Antibody replacements at the surface of ZapA

Target, the cell division protein ZapA from Bacteroidota: MVNDEELVPIELKVAGRLYVLSVPPDRIEIFREAERRVAASVAAKRENLELNTTEKVLAMVALEGAILQIVNGGMAEELEEVEGRIHQIVGKVNVLLK

Starting antibody Fv: VH: EVQLVESGGGLIQPGGSLRLSCVVSGFTIDDGINSWIRQAPGKGLEWVSVIYPDGQTLYADSVKGRFTISRDSSQNTLYLQMNSLRAEDTAVYYCARSSTDDHAWGQGTLVTVSS VL: DIQMTQSPSPLSASVGDRVTITCQASQDIYRYLNWYQQKPGKAPKLLIHDADSLEAGVPSRFSGSGSGTDFTFTISSLQPEDIATYYCQQSYNAYKTFGGGTKVEIK

Backbone model:
């Protein structure tokens, strides 16, 4: 069994609710940037009166995220490098959960 | 509203043990992030320990291995078990709670470690 | 570990003065910084979260600004009831490090 990376809790606010995640300490910056981007998108989506519930707002935030990921497909080389690091992290977590 | 009341402070000799209690009212203790923060006389605030809703705990390096944070959901109470006490542990100990909408602190309980 | 350095301490000012307290983090903490007020004999009270967001009921003379490593807390017009010690606290990671505090006194 490969040595596990230490995970630490991080407190995130998403759409007005507080969540706690366990993340590698050297990846906190990525989660903090994601939190900021989601908060900005939620705020922008809440200006649309037809998105009158948090569920509708979050659905549109998720859709926008998926569209941007698809549109930015020309960054595939950078994404493959990031995916390699994500797979390493996920593999360690899966071993812990087993 | 949300109220936190610490108790269990007192005078203890170095090497001794003491358990602090913090009774939470207004919310279920398991639904928030609960912490101990201490303040030595005339000094600043120092984060000590935290327990999360899922039961995960963290400690400051200065207390790790000596202090244990825990809770009793049936009594809605947070605890800090302090073992192997040292003079530098002398402080007012505050319990604090964070949740989506709430940030609350207790009034503090004084622990004095002196021979 | 993230170290938080506060200045000045102590600080003396007259009623009506603009008071400025600074806080510097040892690494980039983006905007994850809180400001607390502690009056003598009382528990600390959260005034500002996320660098610049006032808690409900906090008077508008209190403000915060900054991001990255340098943060500022301002009282636009000091009042007698503002005599207290003010602490910054990073909320970037779980260890929630406090600054050393700035005691504000009326001269």
């Amino acid at each position: 069994m490969v040595n596990d990376e230490e995970l630490v809790p991080i407190e995130l606010k998403v759409a007005g609710r507080l969540y706690v995640l366990s993340v590698p300490p050297d990846r906190i910056e990525i989660f903090r940037e994601a939190e900021r981007r989601v908060a900005a998108s939620v705020a922008a989506k809440r200006e649309n009166l037809e998105l009158n519930t948090t569920e509708k707002v979050l659905a549109m935030v998720a859709l926008e995220g998926a569209i941007l990921q698809i549109v930015n497909g020309g960054m595939a080389e950078e994404l493959e490098e990031v995916e390699g690091r994500i797979h390493q992290i996920v593999g360690k977590v899966n071993v812990l959960l087993k | 509203e949300v109220q936190l009341v610490e108790s269990g402070g007192g005078l203890i000799q170095p090497g001794g043990s003491l358990r602090l209690s913090c009774v939470v009212s207004g919310f279920t203790i398991d639904d928030g992030i609960n912490s101990w923060i201490r303040q030595a006389p005339g000094k600043g605030l120092e984060w000590v320990s935290v327990i999360y809703p899922d039961g995960q705990t963290l400690y400051a390096d200065s207390v790790k291995g000596r202090f244990t944070i825990s809770r009793d959901s049936s009594q809605n109470t947070l605890y800090l078990q302090m073992n192997s006490l040292r003079a530098e542990d002398t402080a007012v100990y505050y319990c604090a709670r964070s949740s989506t909408d709430d940030h609350a602190w207790g009034q503090g309980t004084l622990v004095t470690v002196s021979s | 570990d993230i170290q938080m350095t506060q200045s000045p301490s102590p600080l003396s000012a007259s009623v009506g003065d603009r008071v400025t307290i600074t806080c510097q983090a040892s690494q980039d903490i983006y905007r994850y910084l809180n400001w607390y007020q502690q009056k003598p004999g009382k528990a600390p009270k959260l005034l500002i979260h996320d660098a610049d967001s006032l808690e409900a009921g906090v008077p508008s003379r209190f403000s915060g600004s900054g991001s990255g490593t340098d943060f500022t807390f301002t009282i636009s017009s000091l009042q007698p009831e503002d005599i207290a010690t003010y602490y910054c606290q990073q909320s970037y990671n779980a260890y929630k490090t406090f600054g050393g505090g700035t005691k504000v006194e009326i001269k």

The site spans a strand surface, including Pro9, Glu11, Leu18 and Val20, and a helical stretch carrying Glu29, Arg32 and Glu35. The heavy chain (HC) faces the strands, while the light chain (LC) mainly meets the helix. Antibody residues are marked HC or LC, and unmarked residues are ZapA's. Numbering runs sequentially along each chain, without an antibody numbering scheme.

All structures and binding outcomes here are computational predictions, plausible guesses rather than measured results. Each mutant is built on and compared with the baseline, the best design so far.

1. HC Gln56 lies against Pro9 and hydrogen-bonds to Ser22. What does HC p.Gln56Arg do? Result: It is expected to hurt, and the model cannot place the antibody reliably. A longer, charged side chain may fit poorly where a neutral amide meets the strands.

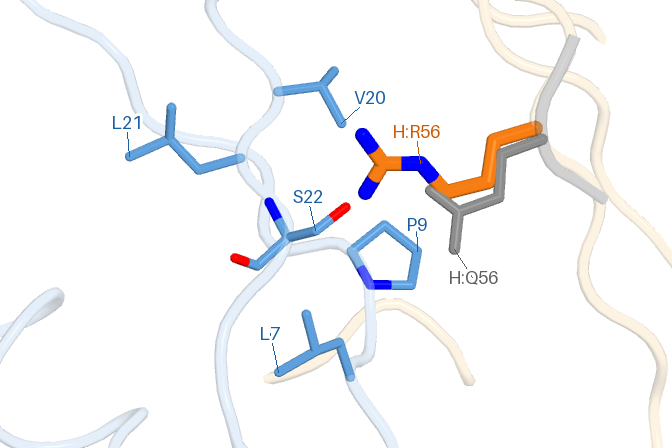
HC p.Gln56Arg is overlaid on the earlier pose near Pro9 and Ser22, with the old side chain gray, the new one orange and target residues blue. The close-ups each come from a single predicted structure, whose polar contacts are dashed; only those that persist from model to model count as bonds in the text.

2. HC Ser98 has no steady partner, while HC Thr100 touches Arg17 and hydrogen-bonds to the Leu18 backbone. What follows from HC p.Ser98Arg with HC p.Thr100Ser? Result: A predicted gain, and both enter the baseline. HC Arg98 forms a salt bridge with Glu11, HC Ser100 keeps the threonine's contacts, and HC Asp101 now pairs with Arg17. The added charge pairing is a plausible cause, though neither replacement is tested alone.

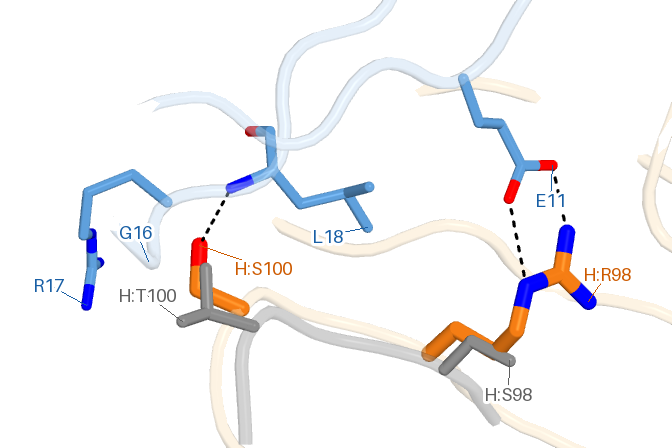
HC p.Ser98Arg and HC p.Thr100Ser are shown with Glu11, Arg17 and Leu18.

3. LC Tyr30 hydrogen-bonds to Glu29 and rests against it and Arg36. How does LC p.Tyr30Leu fare? Result: Predicted binding is about level, so the baseline stays. The leucine leans on Arg32 instead, and HC Tyr52 loses its hydrogen bond to Glu11. The tyrosine at LC 30 seems dispensable.

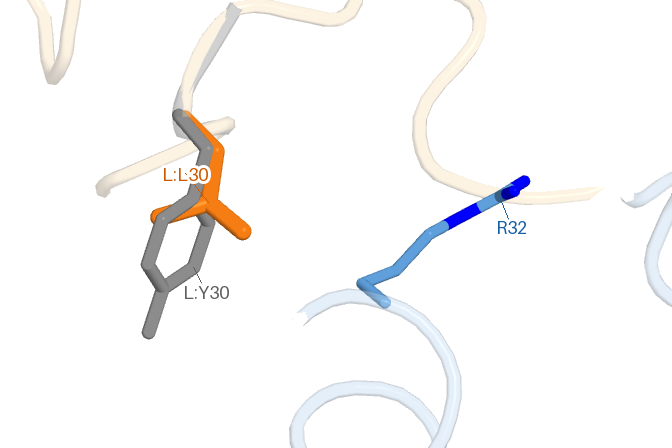
LC p.Tyr30Leu is shown beside Arg32.

4. HC Tyr52 covers Pro9, Glu11 and Val20 and hydrogen-bonds to Glu11. What if HC p.Tyr52Phe accompanies LC p.Tyr30Lys, at the position facing Glu29 and Arg36? Result: No real change is predicted, and neither is kept. The phenylalanine covers the same residues without the hydrogen bond, the lysine pairs with Glu29, and LC Ala94 reaches Pro9. The HC Tyr52 hydroxyl may matter little, or the new salt bridge may offset its loss.

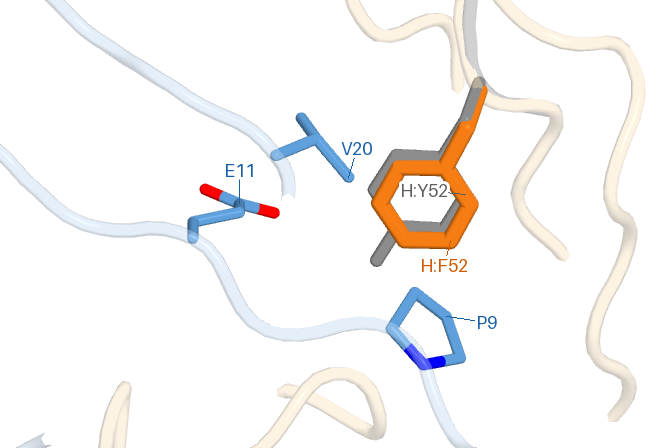
HC p.Tyr52Phe is shown with Pro9, Glu11 and Val20.

5. HC Ser100 meets Arg17 and the Leu18 backbone, and LC Ser91 bonds to Arg32 through its own backbone. What comes of HC p.Ser100Phe plus LC p.Ser91Asn? Result: The pair is expected to hurt, leaving no dependable pose. Phenylalanine lacks the serine hydroxyl and may crowd the strand, but the asparagine could also be responsible.

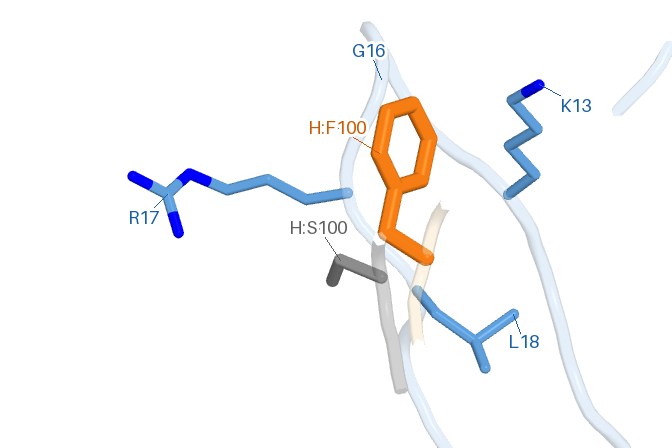
HC p.Ser100Phe is shown among Lys13, Gly16, Arg17 and Leu18.

6. What happens when HC p.Tyr52Leu replaces the ring lying over Pro9, Glu11 and Val20? Result: This is a predicted loss, with the binding position uncertain. Since phenylalanine is tolerated in mutant 4, a broad, flat ring may suit this baseline better than a branched hydrophobic side chain.

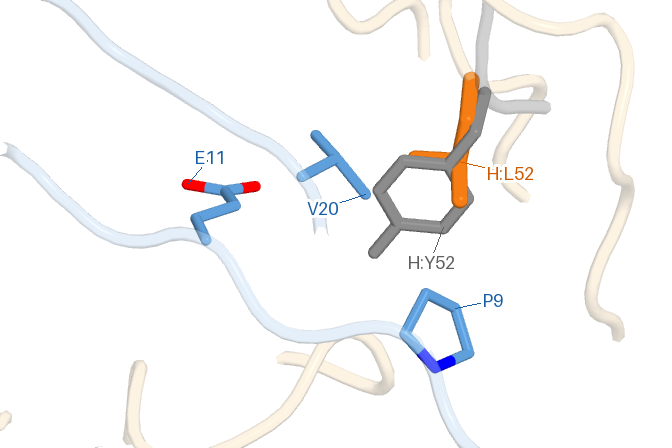
HC p.Tyr52Leu is shown with Pro9, Glu11 and Val20.

7. Against Glu29 and Arg36, the baseline still presents LC Tyr30. What about LC p.Tyr30Arg? Result: It is expected to help and is carried forward. The arginine forms salt bridges with Glu29 and Glu33 and touches Arg32, despite the like charge of Arg36 nearby. Its broad guanidinium group probably succeeds by spanning both glutamates, whereas the lysine of mutant 4 reaches only Glu29.

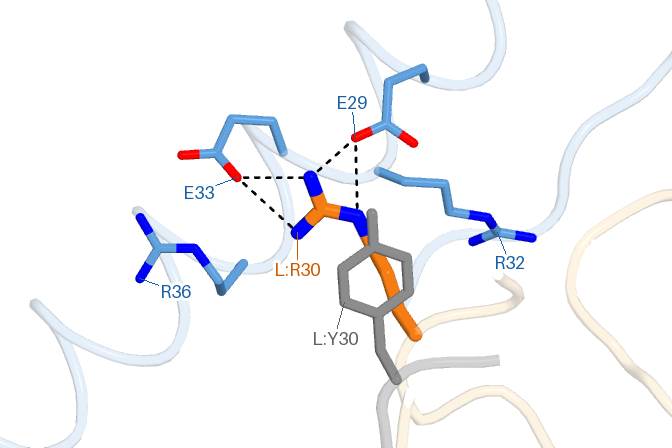
LC p.Tyr30Arg is shown with Glu29, Arg32, Glu33 and Arg36.

8. HC Ile33 nestles against Glu11, Val20 and Leu96. How does HC p.Ile33Arg compare? Result: A loss is predicted. The arginine pairs with Glu11 and touches Leu18, but the antibody shifts. HC Tyr52 and HC Gln56 leave Pro9, HC Gln56 trades Ser22 for Val20, and HC Arg98 comes near the positive Lys13. The salt bridge apparently cannot repay the disturbed packing.

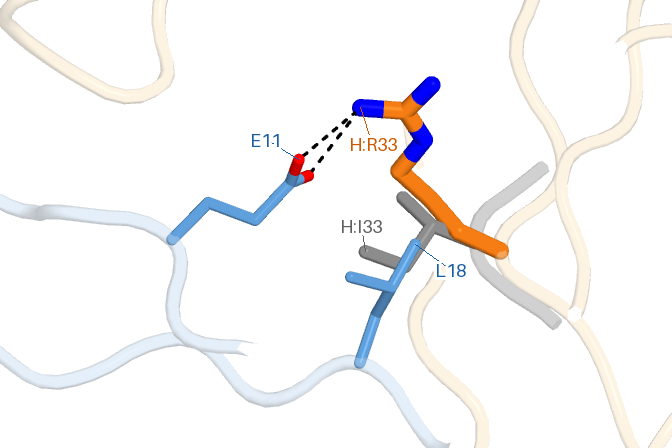
HC p.Ile33Arg is shown with Glu11 and Leu18.

9. Besides HC Ile33 on the strands, consider HC Asp54, hydrogen-bonded to Asn94; LC Tyr32, touching Arg32 and bonded to Glu35; and LC Tyr95, with no steady partner. What do HC p.Ile33Val, HC p.Asp54Tyr, LC p.Tyr32Gln and LC p.Tyr95Ala do together? Result: They are expected to hurt badly, and no trustworthy pose emerges. Contacts on both strand and helix may suffer, but no single replacement can be blamed.

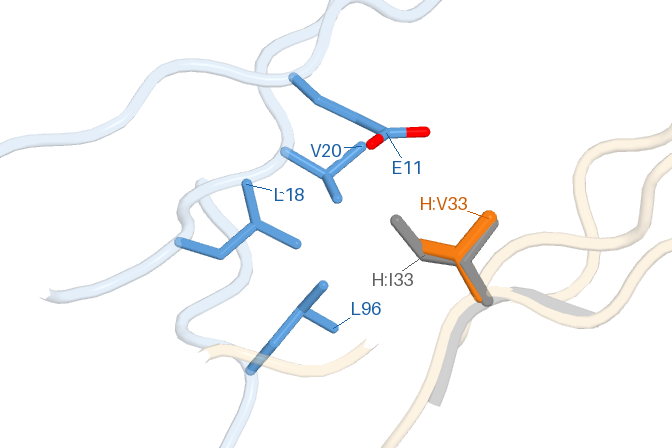
HC p.Ile33Val is shown with Glu11, Leu18, Val20 and Leu96.

10. HC Asp54 meets Asn94, HC Leu58 touches Pro9, HC Arg98 pairs with Glu11, and the LC Ser91 backbone bonds to Arg32. What is the effect of HC p.Asp54Asn, HC p.Leu58Gly, HC p.Arg98Tyr and LC p.Ser91Thr? Result: The predicted loss is large, and the complex cannot be modelled with confidence. Removing both the charge facing Glu11 and a side chain covering Pro9 is a plausible but unproven explanation.

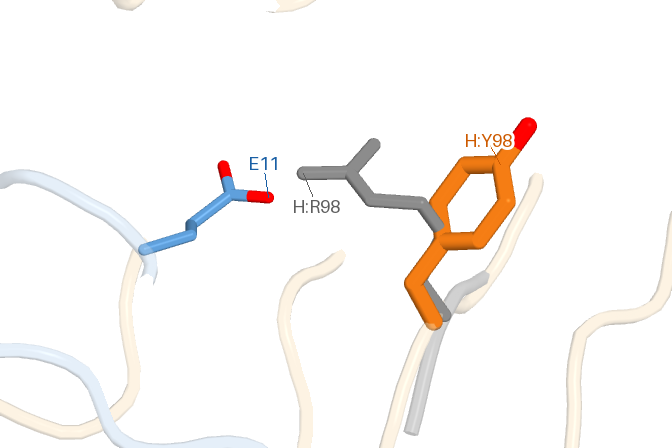
HC p.Arg98Tyr is shown beside Glu11.

11. HC Ser100 sits by Arg17 and bonds to the Leu18 backbone, while LC Arg30 bridges Glu29 and Glu33. Where do HC p.Ser100Asp and LC p.Arg30Lys lead? Result: To a predicted loss. The aspartate only grazes Lys13, Gly16 and Arg17, and the lysine touches Glu29 without a salt bridge. The antibody shifts, bringing LC residues 93 to 95 against Val8 and Pro9 while HC Ile33 and HC Tyr52 lose strand contacts. Either replacement could contribute, since each gives up polar bonds.

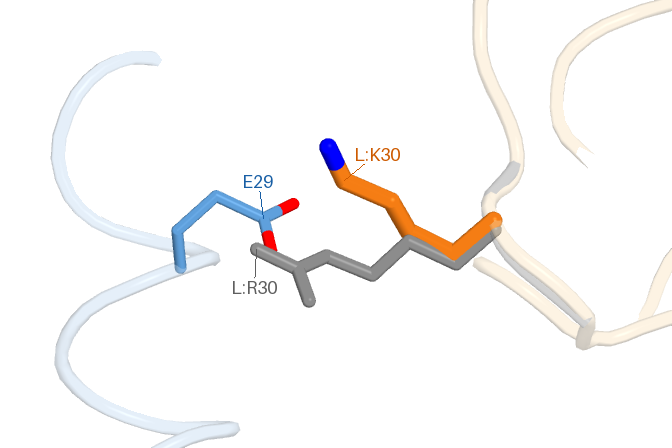
LC p.Arg30Lys is shown beside Glu29.

12. LC Lys96 forms a salt bridge with Glu11. What does LC p.Lys96Arg bring? Result: Binding is expected to stay much the same, and the lysine remains. The salt bridge persists, and HC Ser100 gains a hydrogen bond to the backbone of ZapA Leu96. Either positive side chain seems to serve.

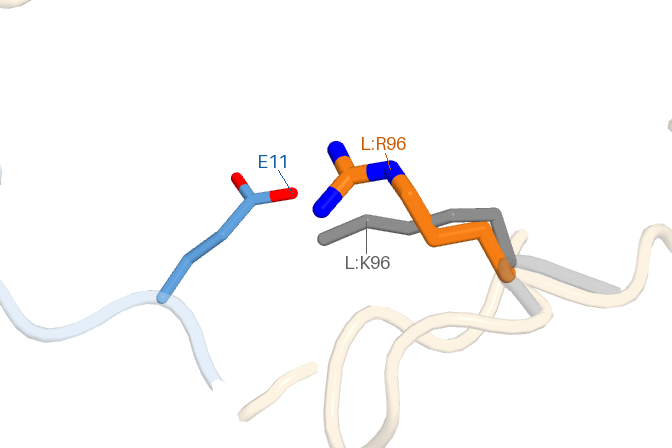
LC p.Lys96Arg is shown beside Glu11.

13. HC Tyr52 still spans Pro9, Glu11 and Val20. How does HC p.Tyr52Thr fare? Result: It is expected to hurt severely. The threonine touches only Val20, and the antibody moves. HC Ile33 leaves Val20 and HC Gln56 leaves Pro9 and Ser22, although new bonds form to the Val20 and Pro9 backbones. In this setting, threonine seems too small to hold the strands in place.

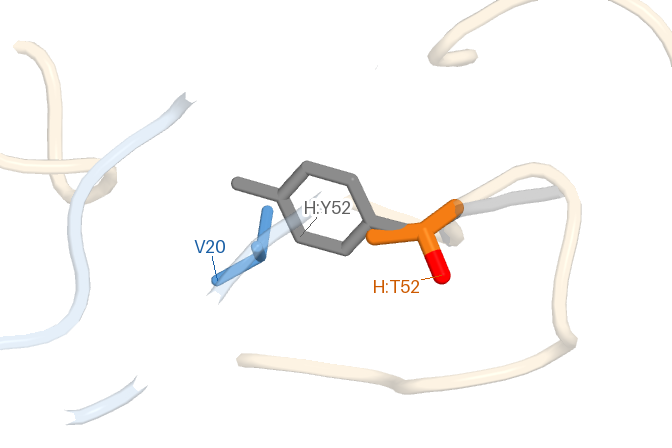
HC p.Tyr52Thr is shown beside Val20.

14. LC Ser91 hydrogen-bonds to Arg32 through its backbone. What does LC p.Ser91Thr do by itself? Result: The prediction is essentially unchanged, as is the baseline. The bond survives, as one might expect when a similar side chain sits on the same backbone.

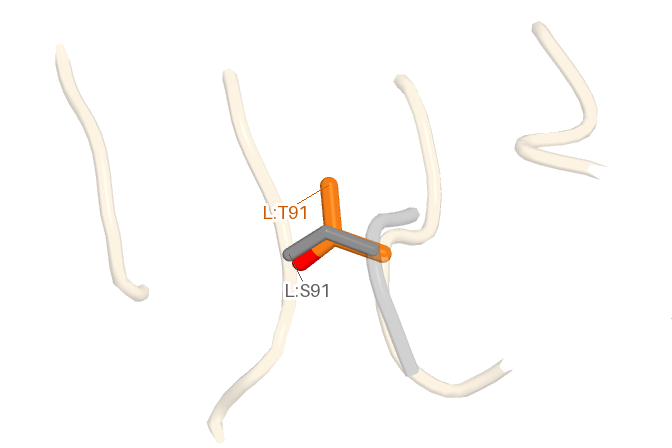
LC p.Ser91Thr is shown, with no target residue near enough to be drawn.

15. HC Tyr52 covers the strands and LC Arg30 pairs with the helix glutamates, while HC Ser99 brushes Leu18 and Leu97 and framework LC His49 brushes Lys13. What follows from HC p.Tyr52Ile, HC p.Ser99Val, LC p.Arg30Tyr and LC p.His49Gln? Result: A large predicted loss, without a reliable pose. Giving up the ring and the arginine fits the earlier single replacements, though the other changes may add to the cost.

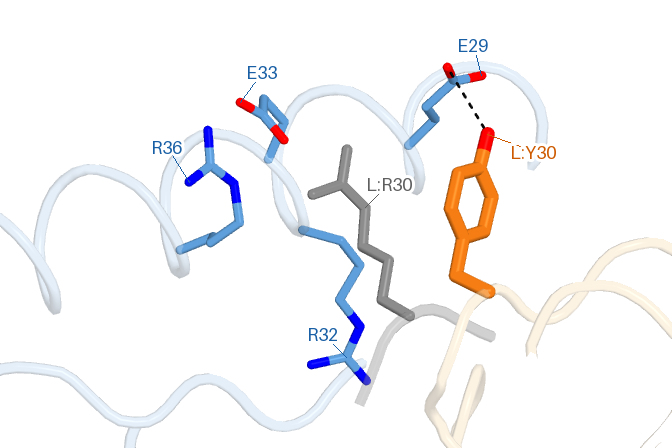
LC p.Arg30Tyr is shown with Glu29, Arg32, Glu33 and Arg36.

16. HC Phe27 touches Lys98, HC Tyr52 covers Pro9, Glu11 and Val20, the LC Ser91 backbone bonds to Arg32, and LC Ala94 touches Pro9. What of HC p.Phe27Leu, HC p.Tyr52Thr, LC p.Ser91Thr and LC p.Ala94Pro together? Result: The set is expected to help and becomes the baseline. HC Leu27 has no steady partner, HC Thr52 touches Pro9 and Val20, LC Thr91 keeps its bond, and LC Pro94 lies against Val8 and Pro9. HC Arg98 now meets Leu18, though close to Lys13. Since HC Thr52 alone is a large predicted loss, context evidently matters. The proline may steady its loop and supply packing that the tyrosine once provided, but no mutant isolates it.

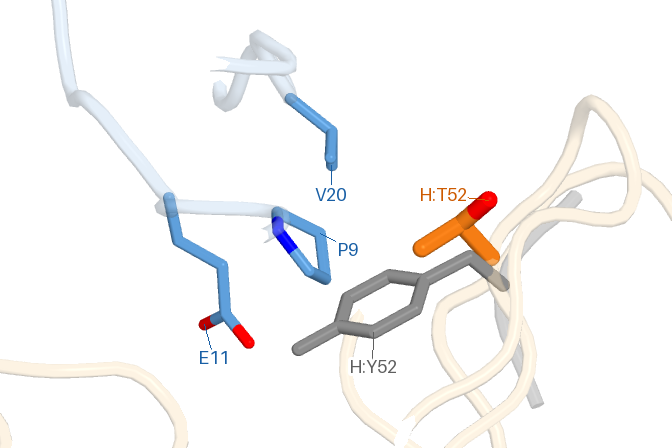
HC p.Tyr52Thr is shown with Pro9, Glu11 and Val20.

The best design combines mutants 2, 7 and 16. It is predicted to bind far better than the start, with moderate confidence in the modelled interface.

Final sequence: VH: EVQLVESGGGLIQPGGSLRLSCVVSGLTIDDGINSWIRQAPGKGLEWVSVITPDGQTLYADSVKGRFTISRDSSQNTLYLQMNSLRAEDTAVYYCARRSSDDHAWGQGTLVTVSS VL: DIQMTQSPSPLSASVGDRVTITCQASQDIRRYLNWYQQKPGKAPKLLIHDADSLEAGVPSRFSGSGSGTDFTFTISSLQPEDIATYYCQQTYNPYKTFGGGTKVEIK

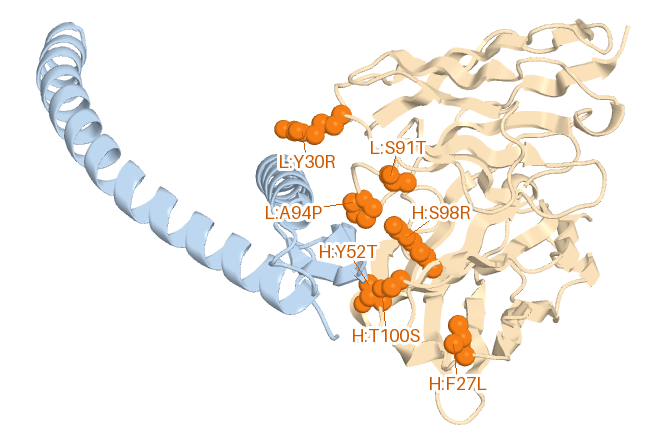
The whole final complex shows ZapA in pale blue, the antibody in pale orange and the side chains that differ from the start as orange spheres.

What, then, does ZapA want from a binder? The predictions favor well-placed positive charge: arginine at LC 30 for Glu29 and Glu33, and HC Arg98 with lysine or arginine at LC 96 for Glu11. They also favor close packing over Val8, Pro9, Leu18 and Val20, supplied by HC Ile33, HC Leu58 and LC Pro94. HC 52 prefers an aromatic ring, with threonine succeeding only alongside the other replacements of mutant 16.

The best model keeps neutral HC Gln56 by Ser22, a small hydroxyl side chain at HC 100 by the Leu18 backbone, and HC Asp101 opposite Arg17. LC Tyr32 and LC Tyr92 hold the helix around Arg32, and LC 91 accepts serine or threonine. The predictions argue against arginine at HC 33 or HC 56, against shrinking HC 52 on its own, and against gaining a salt bridge at the price of the strand packing.